User: The target is the SH3 domain of the dog tight junction protein ZO-3: GDSFYIRTHFELEASPPSGLGFTRGDVFHVLDTLCPGPGPSGARGTHWLAVRMGRDLREQERGIIPNQSRAEQLA

The starting design is an 84-residue minibinder: QLYSVRVGGYEIILESPAHLLRILRRIVRDSLSTPEARAFARRAARKLRRQFPGVPESALEAVLRPTPEEREEIAAARAAAKQQ

Predicted complex (target, then binder):
Amino acid sequence: GDSFYIRTHFELEASPPSGLGFTRGDVFHVLDTLCPGPGPSGARGTHWLAVRMGRDLREQERGIIPNQSRAEQLA
Amino acid sequence: QLYSVRVGGYEIILESPAHLLRILRRIVRDSLSTPEARAFARRAARKLRRQFPGVPESALEAVLRPTPEEREEIAAARAAAKQQ
Repeated sequence: GDSFYIRTHFELEASPPSGLGFTRGDVFHVLDTLCPGPGPSGARGTHWLAVRMGRDLREQERGIIPNQSRAEQLA
Repeated sequence: QLYSVRVGGYEIILESPAHLLRILRRIVRDSLSTPEARAFARRAARKLRRQFPGVPESALEAVLRPTPEEREEIAAARAAAKQQ
């Protein structure tokens, strides 16, 4: 499909209601890199729709994580 | 066999570089993509080219080349900046 997996190399605190938190080494299945963002403009691509992956490959919670540009600023 | 490409704070995990390039092309070509999303796609493609020299140039070019819409937007922005 058009999705991909990532492993994170930094930490991020969860940002309710939809922002996922994580620690270094967490794995996410990125489902949509063009989802509407949380801001009032709804700008697409500022955040990615993703699902945390457990070690048993089970999908866990779904939410948003920053895009690569924001991740670069936060790392 | 798995591959990885590090782009900033994320490590992208793939079964093939060609698969990633298809995803990146879709991001660039989607009319709803932001400039930030397109910049991400192009940075990832350039890292892929560097890391995997056997990647087809036509696939890379499809991601890296500005779209006609982008060329028009760039020209408009340059015209606006020149007027200041």

Where does it sit on the target?

Expert: It lies along the target strand from F4 to T8 and reaches nearby loops, W48 and the helix around Q68. All structures and binding outcomes here are computed predictions, not measurements.

User: The first step is S33F with F40K. Binder loop residue S33 grazes target L34, while F40, in helix 2, rests against target W48 and Q68. What's the binding verdict?

Expert: Unfavorable: much weaker binding is predicted, so the starting design stays. The variant cannot be placed reliably on the target. Trading an aromatic contact for a charge may be responsible, but the edits are not separated.

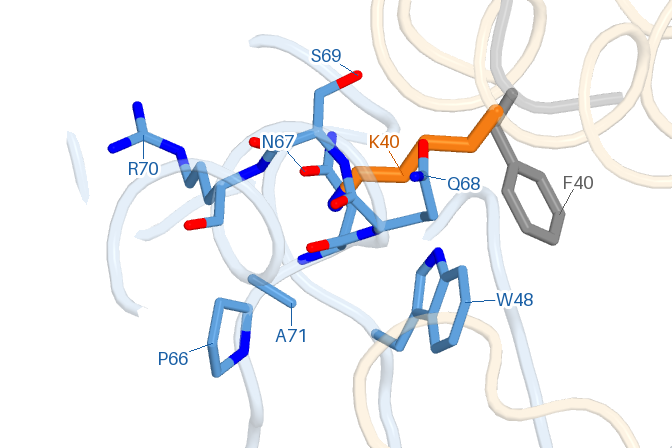
F40K laid onto the earlier pose, with the old side chain gray, the new one orange and target residues, including W48 and Q68, blue. Here and below, any dashes link polar atoms that lie close in one sampled model; the text counts only contacts that most of the models share.

User: Binder R6, in strand 1, hydrogen-bonds to target H9, and D30, in helix 1, touches target L34. Before I order R6V with D30Y, does the pair hurt binding?

Expert: No, it is predicted to help, and both edits carry forward. V6 still touches target H9, without the hydrogen bond, and Y30 lies against target L34. Binder G8 also gains a backbone hydrogen bond with target E72. A ring plausibly suits leucine better than a carboxylate does, though either edit could contribute.

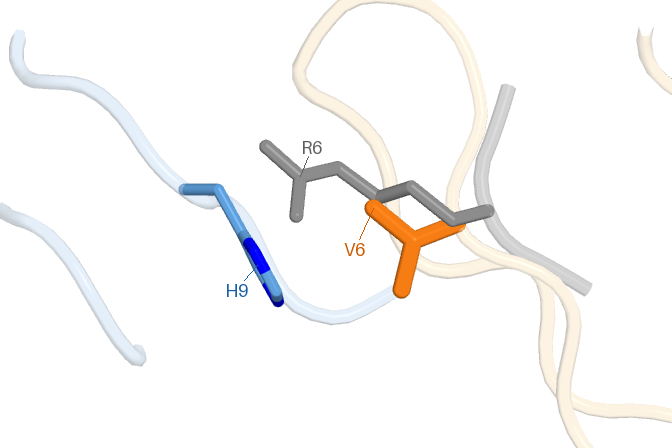
R6V beside target H9.

User: Next is H19Q with S33F. Binder H19, in helix 1, touches target F4 and hydrogen-bonds to the target S3 backbone, while S33 now has no lasting contact. How would you characterise the impact on the bound state?

Expert: The modelled bound state is stabilised, making this the best design so far. Q19 only brushes target S3 and F4, and F33 has no regular partner, so their contacts don't explain the gain. Binder I27 does reach target W48. Since S33F is tolerated here, F40K looks the likelier cause of the first step's decline.

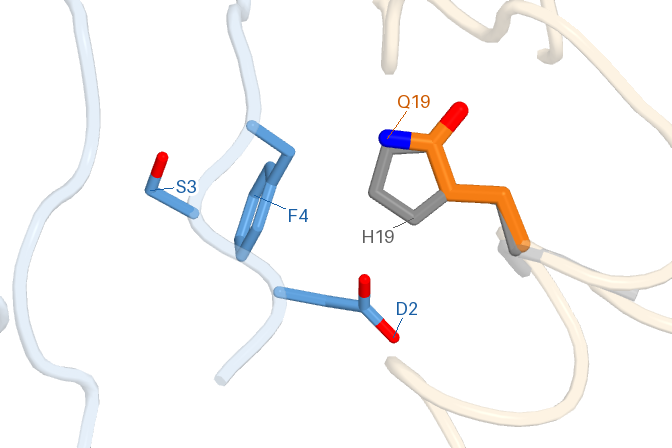
H19Q with target D2, S3 and F4.

User: In binder helix 1, Y30 touches target L34 and S31 has no steady partner. Might a variant with Y30D and S31D bind more poorly?

Expert: Yes, far poorer binding is expected, and neither edit is kept. No dependable bound arrangement emerges. Losing the ring or adding adjacent negative charges could be the cause.

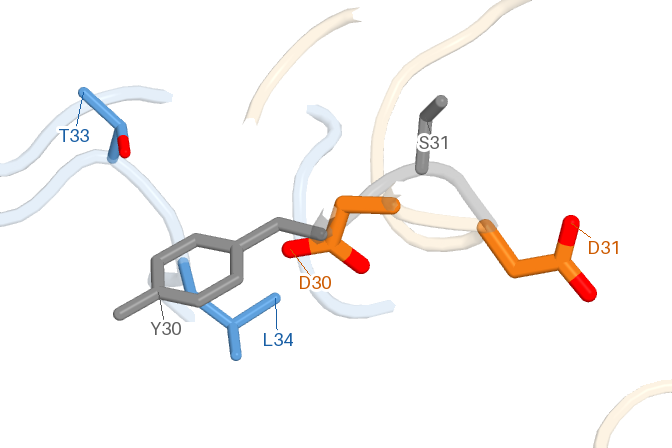
Y30D and S31D laid onto the earlier pose, with target T33 and L34.

User: If we introduce Y30D alone, replacing the ring beside target L34, should the binder improve?

Expert: No, expect a large decline, so Y30 stays. D30 holds no steady contact, and binder I27 loses target W48 and Q68. This isolates position 30 and suggests that the tyrosine helps seat helix 1 against the target.

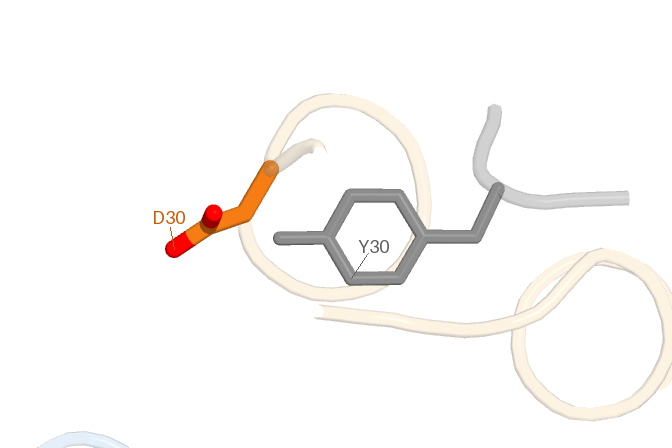
Y30D, with the old binder laid onto the new pose and no target residue near enough to draw.

User: Binder L14, in strand 2, makes no regular contact with the target. Does L14F do anything to binding at all?

Expert: Yes, it strengthens predicted binding and joins the best design so far. F14 has no regular target contact either, so the contacts leave this unexplained. The larger ring might support the binder's own fold.

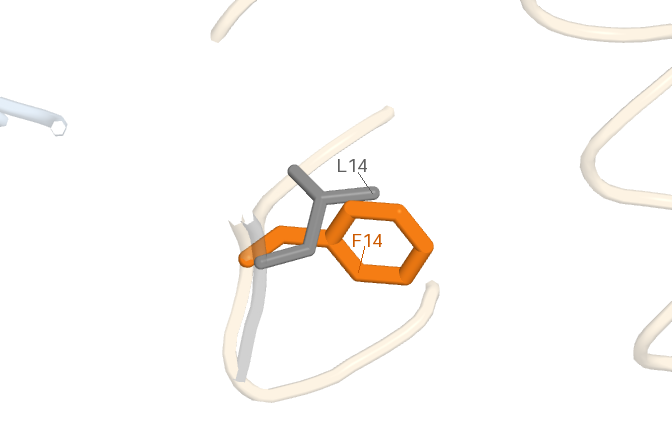
L14F, with no target residue near enough to draw.

User: Binder E36, in helix 2, grazes target S69, and the binder's own E72, in helix 4, has no steady partner. What's the verdict on E36A with E72A?

Expert: Indifferent: no real change is predicted, and the pair is not kept. Binder A36 still grazes target S69, and A72 remains unengaged. Neither glutamate appears to contribute much.

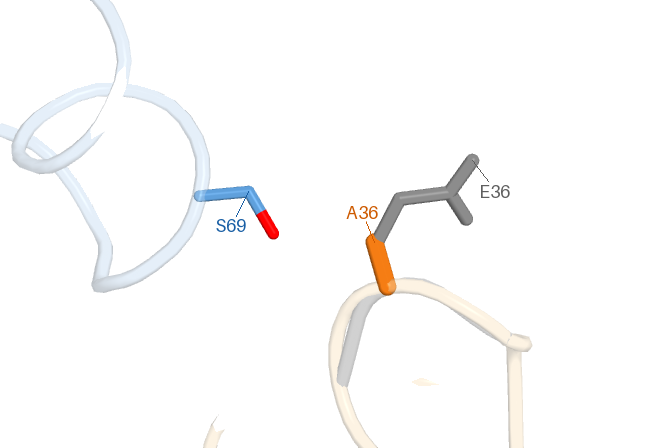
E36A beside target S69.

User: Binder E11, in strand 2, forms a backbone hydrogen bond and a salt bridge with target R7, plus a hydrogen bond to target H9. Binder loop residue L32 brushes target R44. Does E11D with L32Q hurt binding?

Expert: Yes, predicted binding suffers, so both are dropped. D11 keeps its links to target R7 but loses the hydrogen bond to H9, perhaps because aspartate is shorter. Q32 has no lasting contact, and binder R22 loses its salt bridge with target D2. Either edit could be responsible.

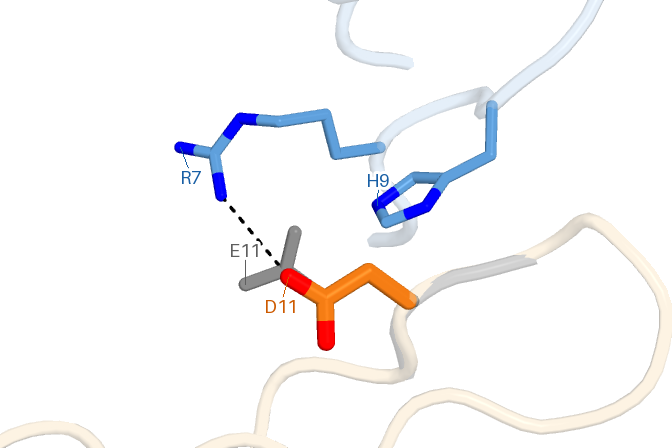
E11D with target R7 and H9.

User: In the best design so far, which now carries F14, Y30 touches target T33 and L34. How does Y30D affect the bound state here?

Expert: It is strongly destabilised in the prediction, and the edit is set aside. D30 disengages, the binder shifts, and its I12 and I13 lose target F4 and I6 respectively. The ring's influence seems to extend to strand 2.

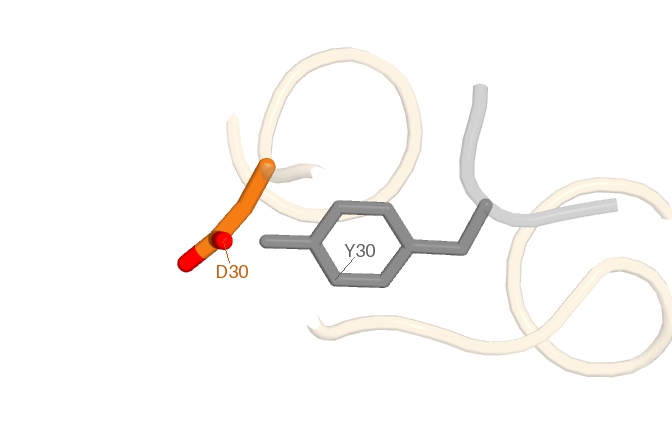
Y30D, with the old binder overlaid on the new pose and no target residue within drawing range.

User: Neither binder S31 nor A81, in helix 4, consistently touches the target. Might S31D with A81K bind more poorly?

Expert: No, predicted binding is similar, and the best design so far stands. D31 gains a backbone hydrogen bond to target R44, but K81 brings a positive charge near that same arginine, and binder I12 loses target F4. These effects may cancel.

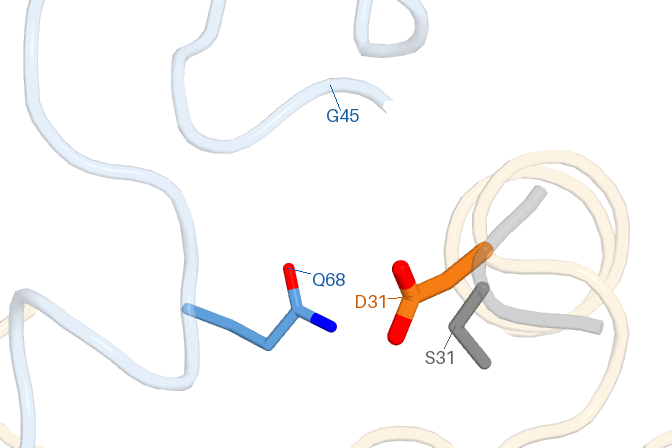
S31D with target G45 and Q68.

User: Binder E36 skims target S69, and A62, in helix 3, has no regular partner. Should we expect E36A with A62E to improve the binder?

Expert: No, expect no meaningful change, and neither carries forward. A36 still skims target S69 and E62 finds no partner, which fits both positions being peripheral.

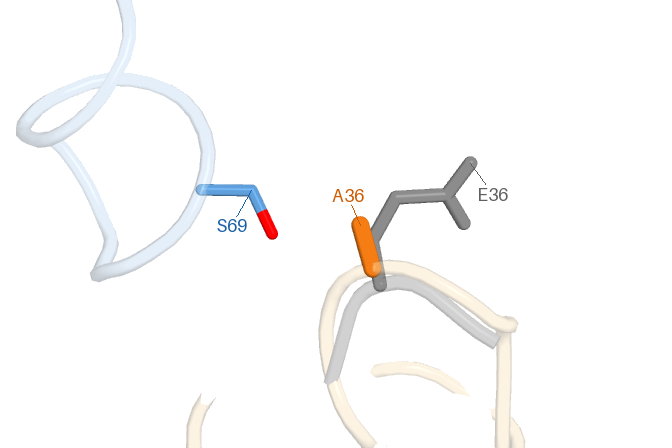
E36A next to target S69.

User: With F14 in place, does Y30D with S31D do anything to binding? Binder Y30 rests on target T33 and L34, while S31 is unengaged.

Expert: Yes, it greatly weakens predicted binding and is not kept. Neither aspartate holds a target contact, the binder moves, and its I27 loses target W48 and Q68. Since S31D is tolerated alongside A81K, the missing tyrosine is the likelier cause.

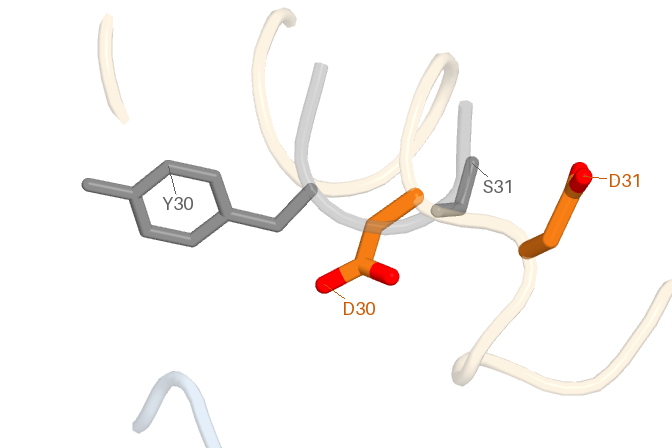
Y30D and S31D, with the old binder laid onto the new pose and no target residue near enough to draw.

User: Binder loop residue G8 shares a backbone hydrogen bond with target E72, and I23, in helix 1, touches target F4. What's the verdict on G8N with I23Y?

Expert: Unfavorable: weaker binding is predicted, so both are dropped. N8 touches target E72 but hydrogen-bonds to the target Q68 backbone instead. Y23 contacts target D2 and F4, while binder I12 and I13 lose target F4 and I6. A less flexible turn or a bulkier helix residue could be disturbing strand 2.

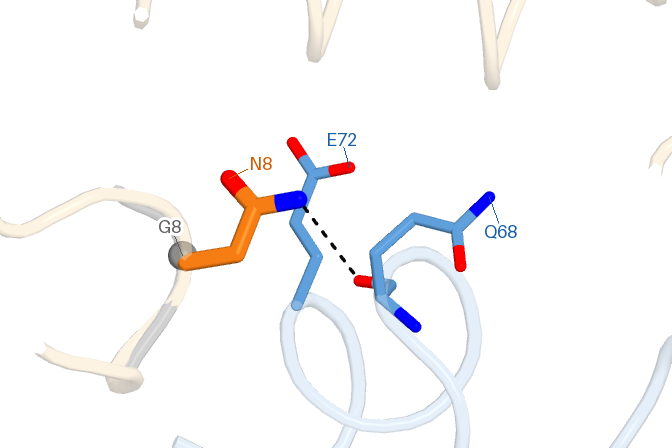
G8N with target Q68 and E72.

User: Binder Y30 meets target T33 and L34, and E69, in helix 4, has no steady contact. Before I order Y30D with E69K, does it hurt binding?

Expert: Yes, predicted binding suffers badly, and the pair is left out. D30 only grazes target L34, K69 finds no partner, and binder G8 loses its bond to target E72. Y30D alone does comparable damage, so there is little to infer about E69K.

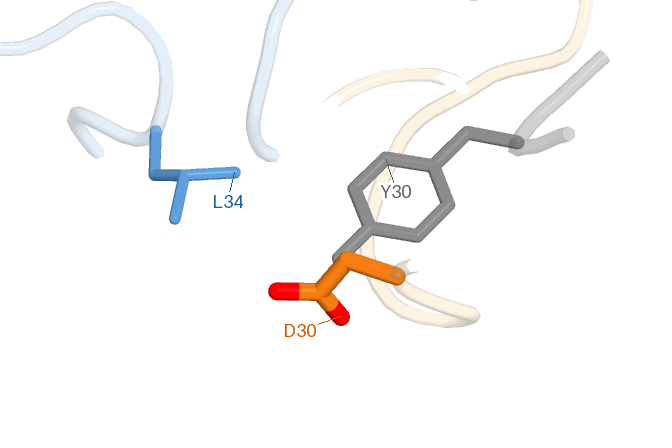
Y30D near target L34, with the old binder laid onto the new pose.

User: Binder Y10, in strand 2, nestles among target I6, T8, F10, W48, P66 and A71, and hydrogen-bonds to the P66 backbone. How would you characterise the impact of Y10M?

Expert: The modelled bound state is destabilised, so Y10 stays. M10 touches target I6, W48 and Q68 but gives up the rest of the pocket and the hydrogen bond. Methionine is hydrophobic, yet this pocket seems to prefer a broad ring with a polar tip.

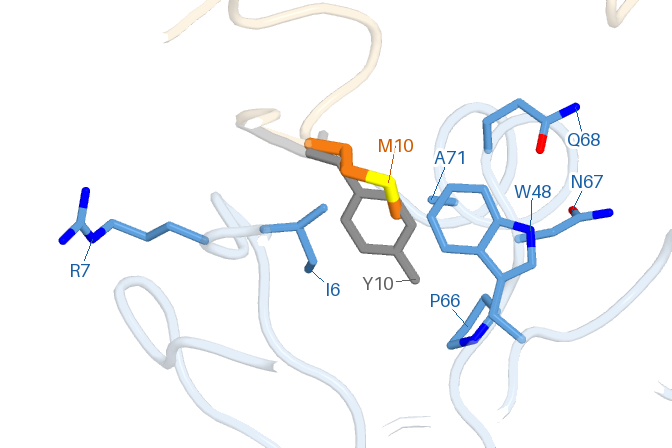
Y10M among target residues including I6, W48, P66, Q68 and A71.

User: Binder loop residue G9 bonds backbone to backbone with target H9, and Y30 lies on target T33 and L34. Might G9N with Y30D bind more poorly?

Expert: Yes, poorer binding is expected, and neither is kept. N9 retains the backbone bond, reaches target F10 and A71, and hydrogen-bonds to target Q68, while D30 just brushes target L34. The decline is smaller than with Y30D alone, so N9 may compensate in part.

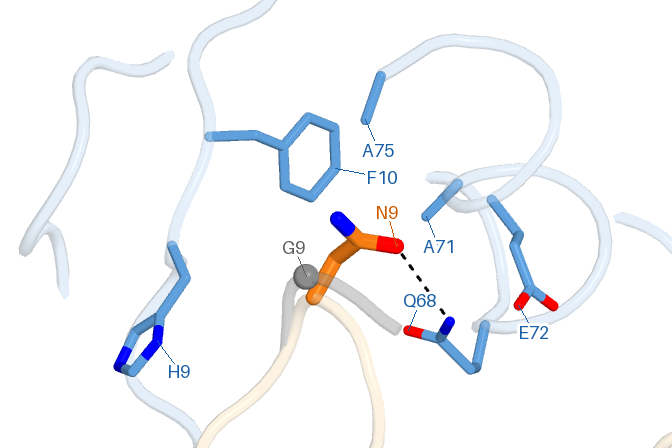
G9N with target H9, F10, Q68, A71, E72 and A75.

User: If we introduce Y30N at that binder position beside target T33 and L34, should we expect improvement?

Expert: No, expect a steep decline, so Y30 remains. N30 has no lasting contact, and binder G8 and I12 lose target E72 and F4 respectively. Asparagine is uncharged, which suggests that losing the large ring matters more than aspartate's charge.

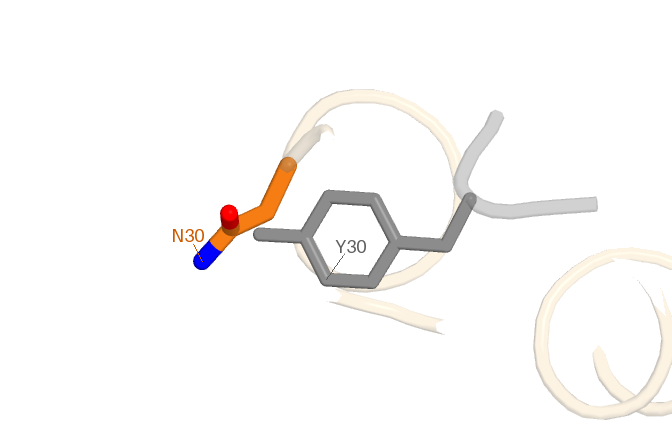
Y30N, with the old binder laid onto the new pose and no target residue near enough to draw.

User: Binder A18 and S31, both in helix 1, lack steady target contacts. Does A18Q with S31D do anything at all?

Expert: Not really, it is predicted to be neutral and is not carried forward. Q18 stays unengaged, and D31 hydrogen-bonds to target Q68. Such a bond may do little more than replace one with water.

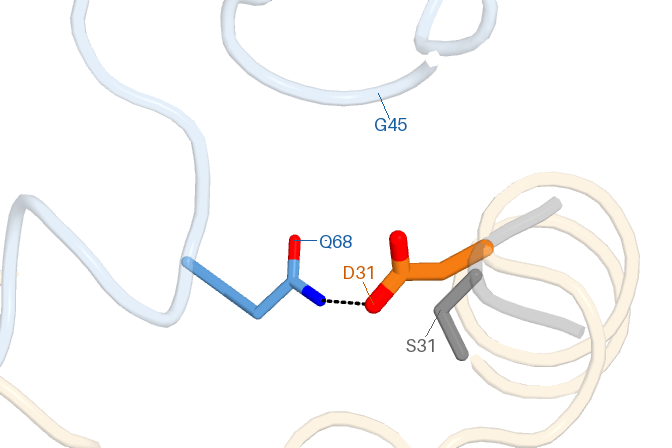
S31D beside target G45 and Q68.

User: Binder E11 has its salt bridge with target R7 and hydrogen bond to target H9, and I23 leans on target F4. What's the verdict on E11T with I23L?

Expert: Unfavorable: much weaker binding is predicted, and both are dropped. T11 keeps the backbone bond to target R7 and the bond to H9, but loses the salt bridge and its close fit against both. L23 still touches target F4, while binder I12, I13 and I27 lose target F4, I6 and W48 respectively. The missing charge is a plausible cause, though leucine's different shape may contribute.

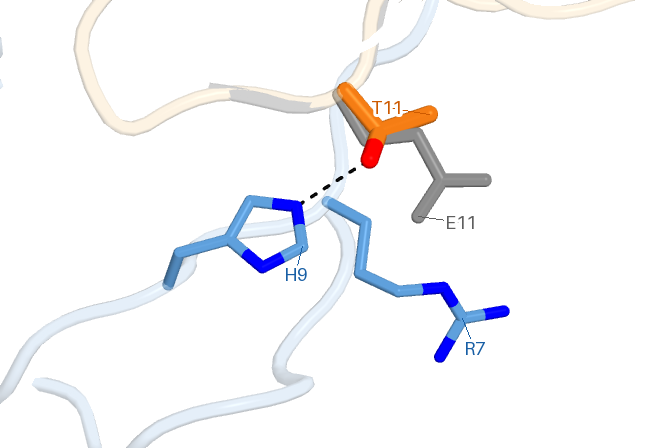
E11T with target R7 and H9.

User: Which design comes out best overall?

Expert: The one carrying R6V, L14F, H19Q, D30Y and S33F, which is predicted to bind far better than the start and has a confidently modelled interface: QLYSVVVGGYEIIFESPAQLLRILRRIVRYSLFTPEARAFARRAARKLRRQFPGVPESALEAVLRPTPEEREEIAAARAAAKQQ

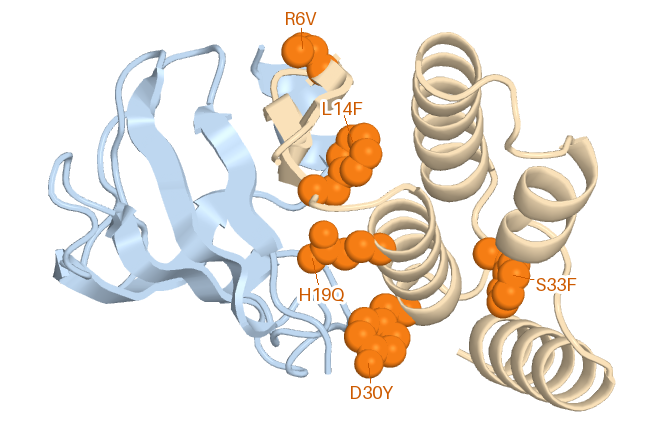
The final complex, with the target pale blue, the binder pale orange and side chains that differ from the start as orange spheres.

User: What does this target want from a binder?

Expert: The predictions favor a binder strand that pairs with the target's backbone, with G9, E11 and I13 bonding to target H9, R7 and Y5. Along it, they favor tyrosine at binder position 10 for the pocket around target W48 and P66. Glutamate appears to suit position 11, having both the charge for target R7 and the reach for H9, although its replacements come only in paired edits.

On helix 1, the clearest preference is for tyrosine at binder position 30, against target T33 and L34. Hydrophobic side chains fill out the interface, with binder I12 and I23 on target F4, I27 on target W48, and F40 on target Q68. Phenylalanine at binder position 14 is also favored, apparently indirectly.

The predictions argue against aspartate or asparagine at binder position 30 and methionine at 10. Less certainly, because the edits are paired, they disfavor lysine at 40 and the substitutions tried at G8, E11 and I23. The edits tried at binder positions 18, 31, 36, 62, 72 and 81 make little predicted difference while Y30 is in place.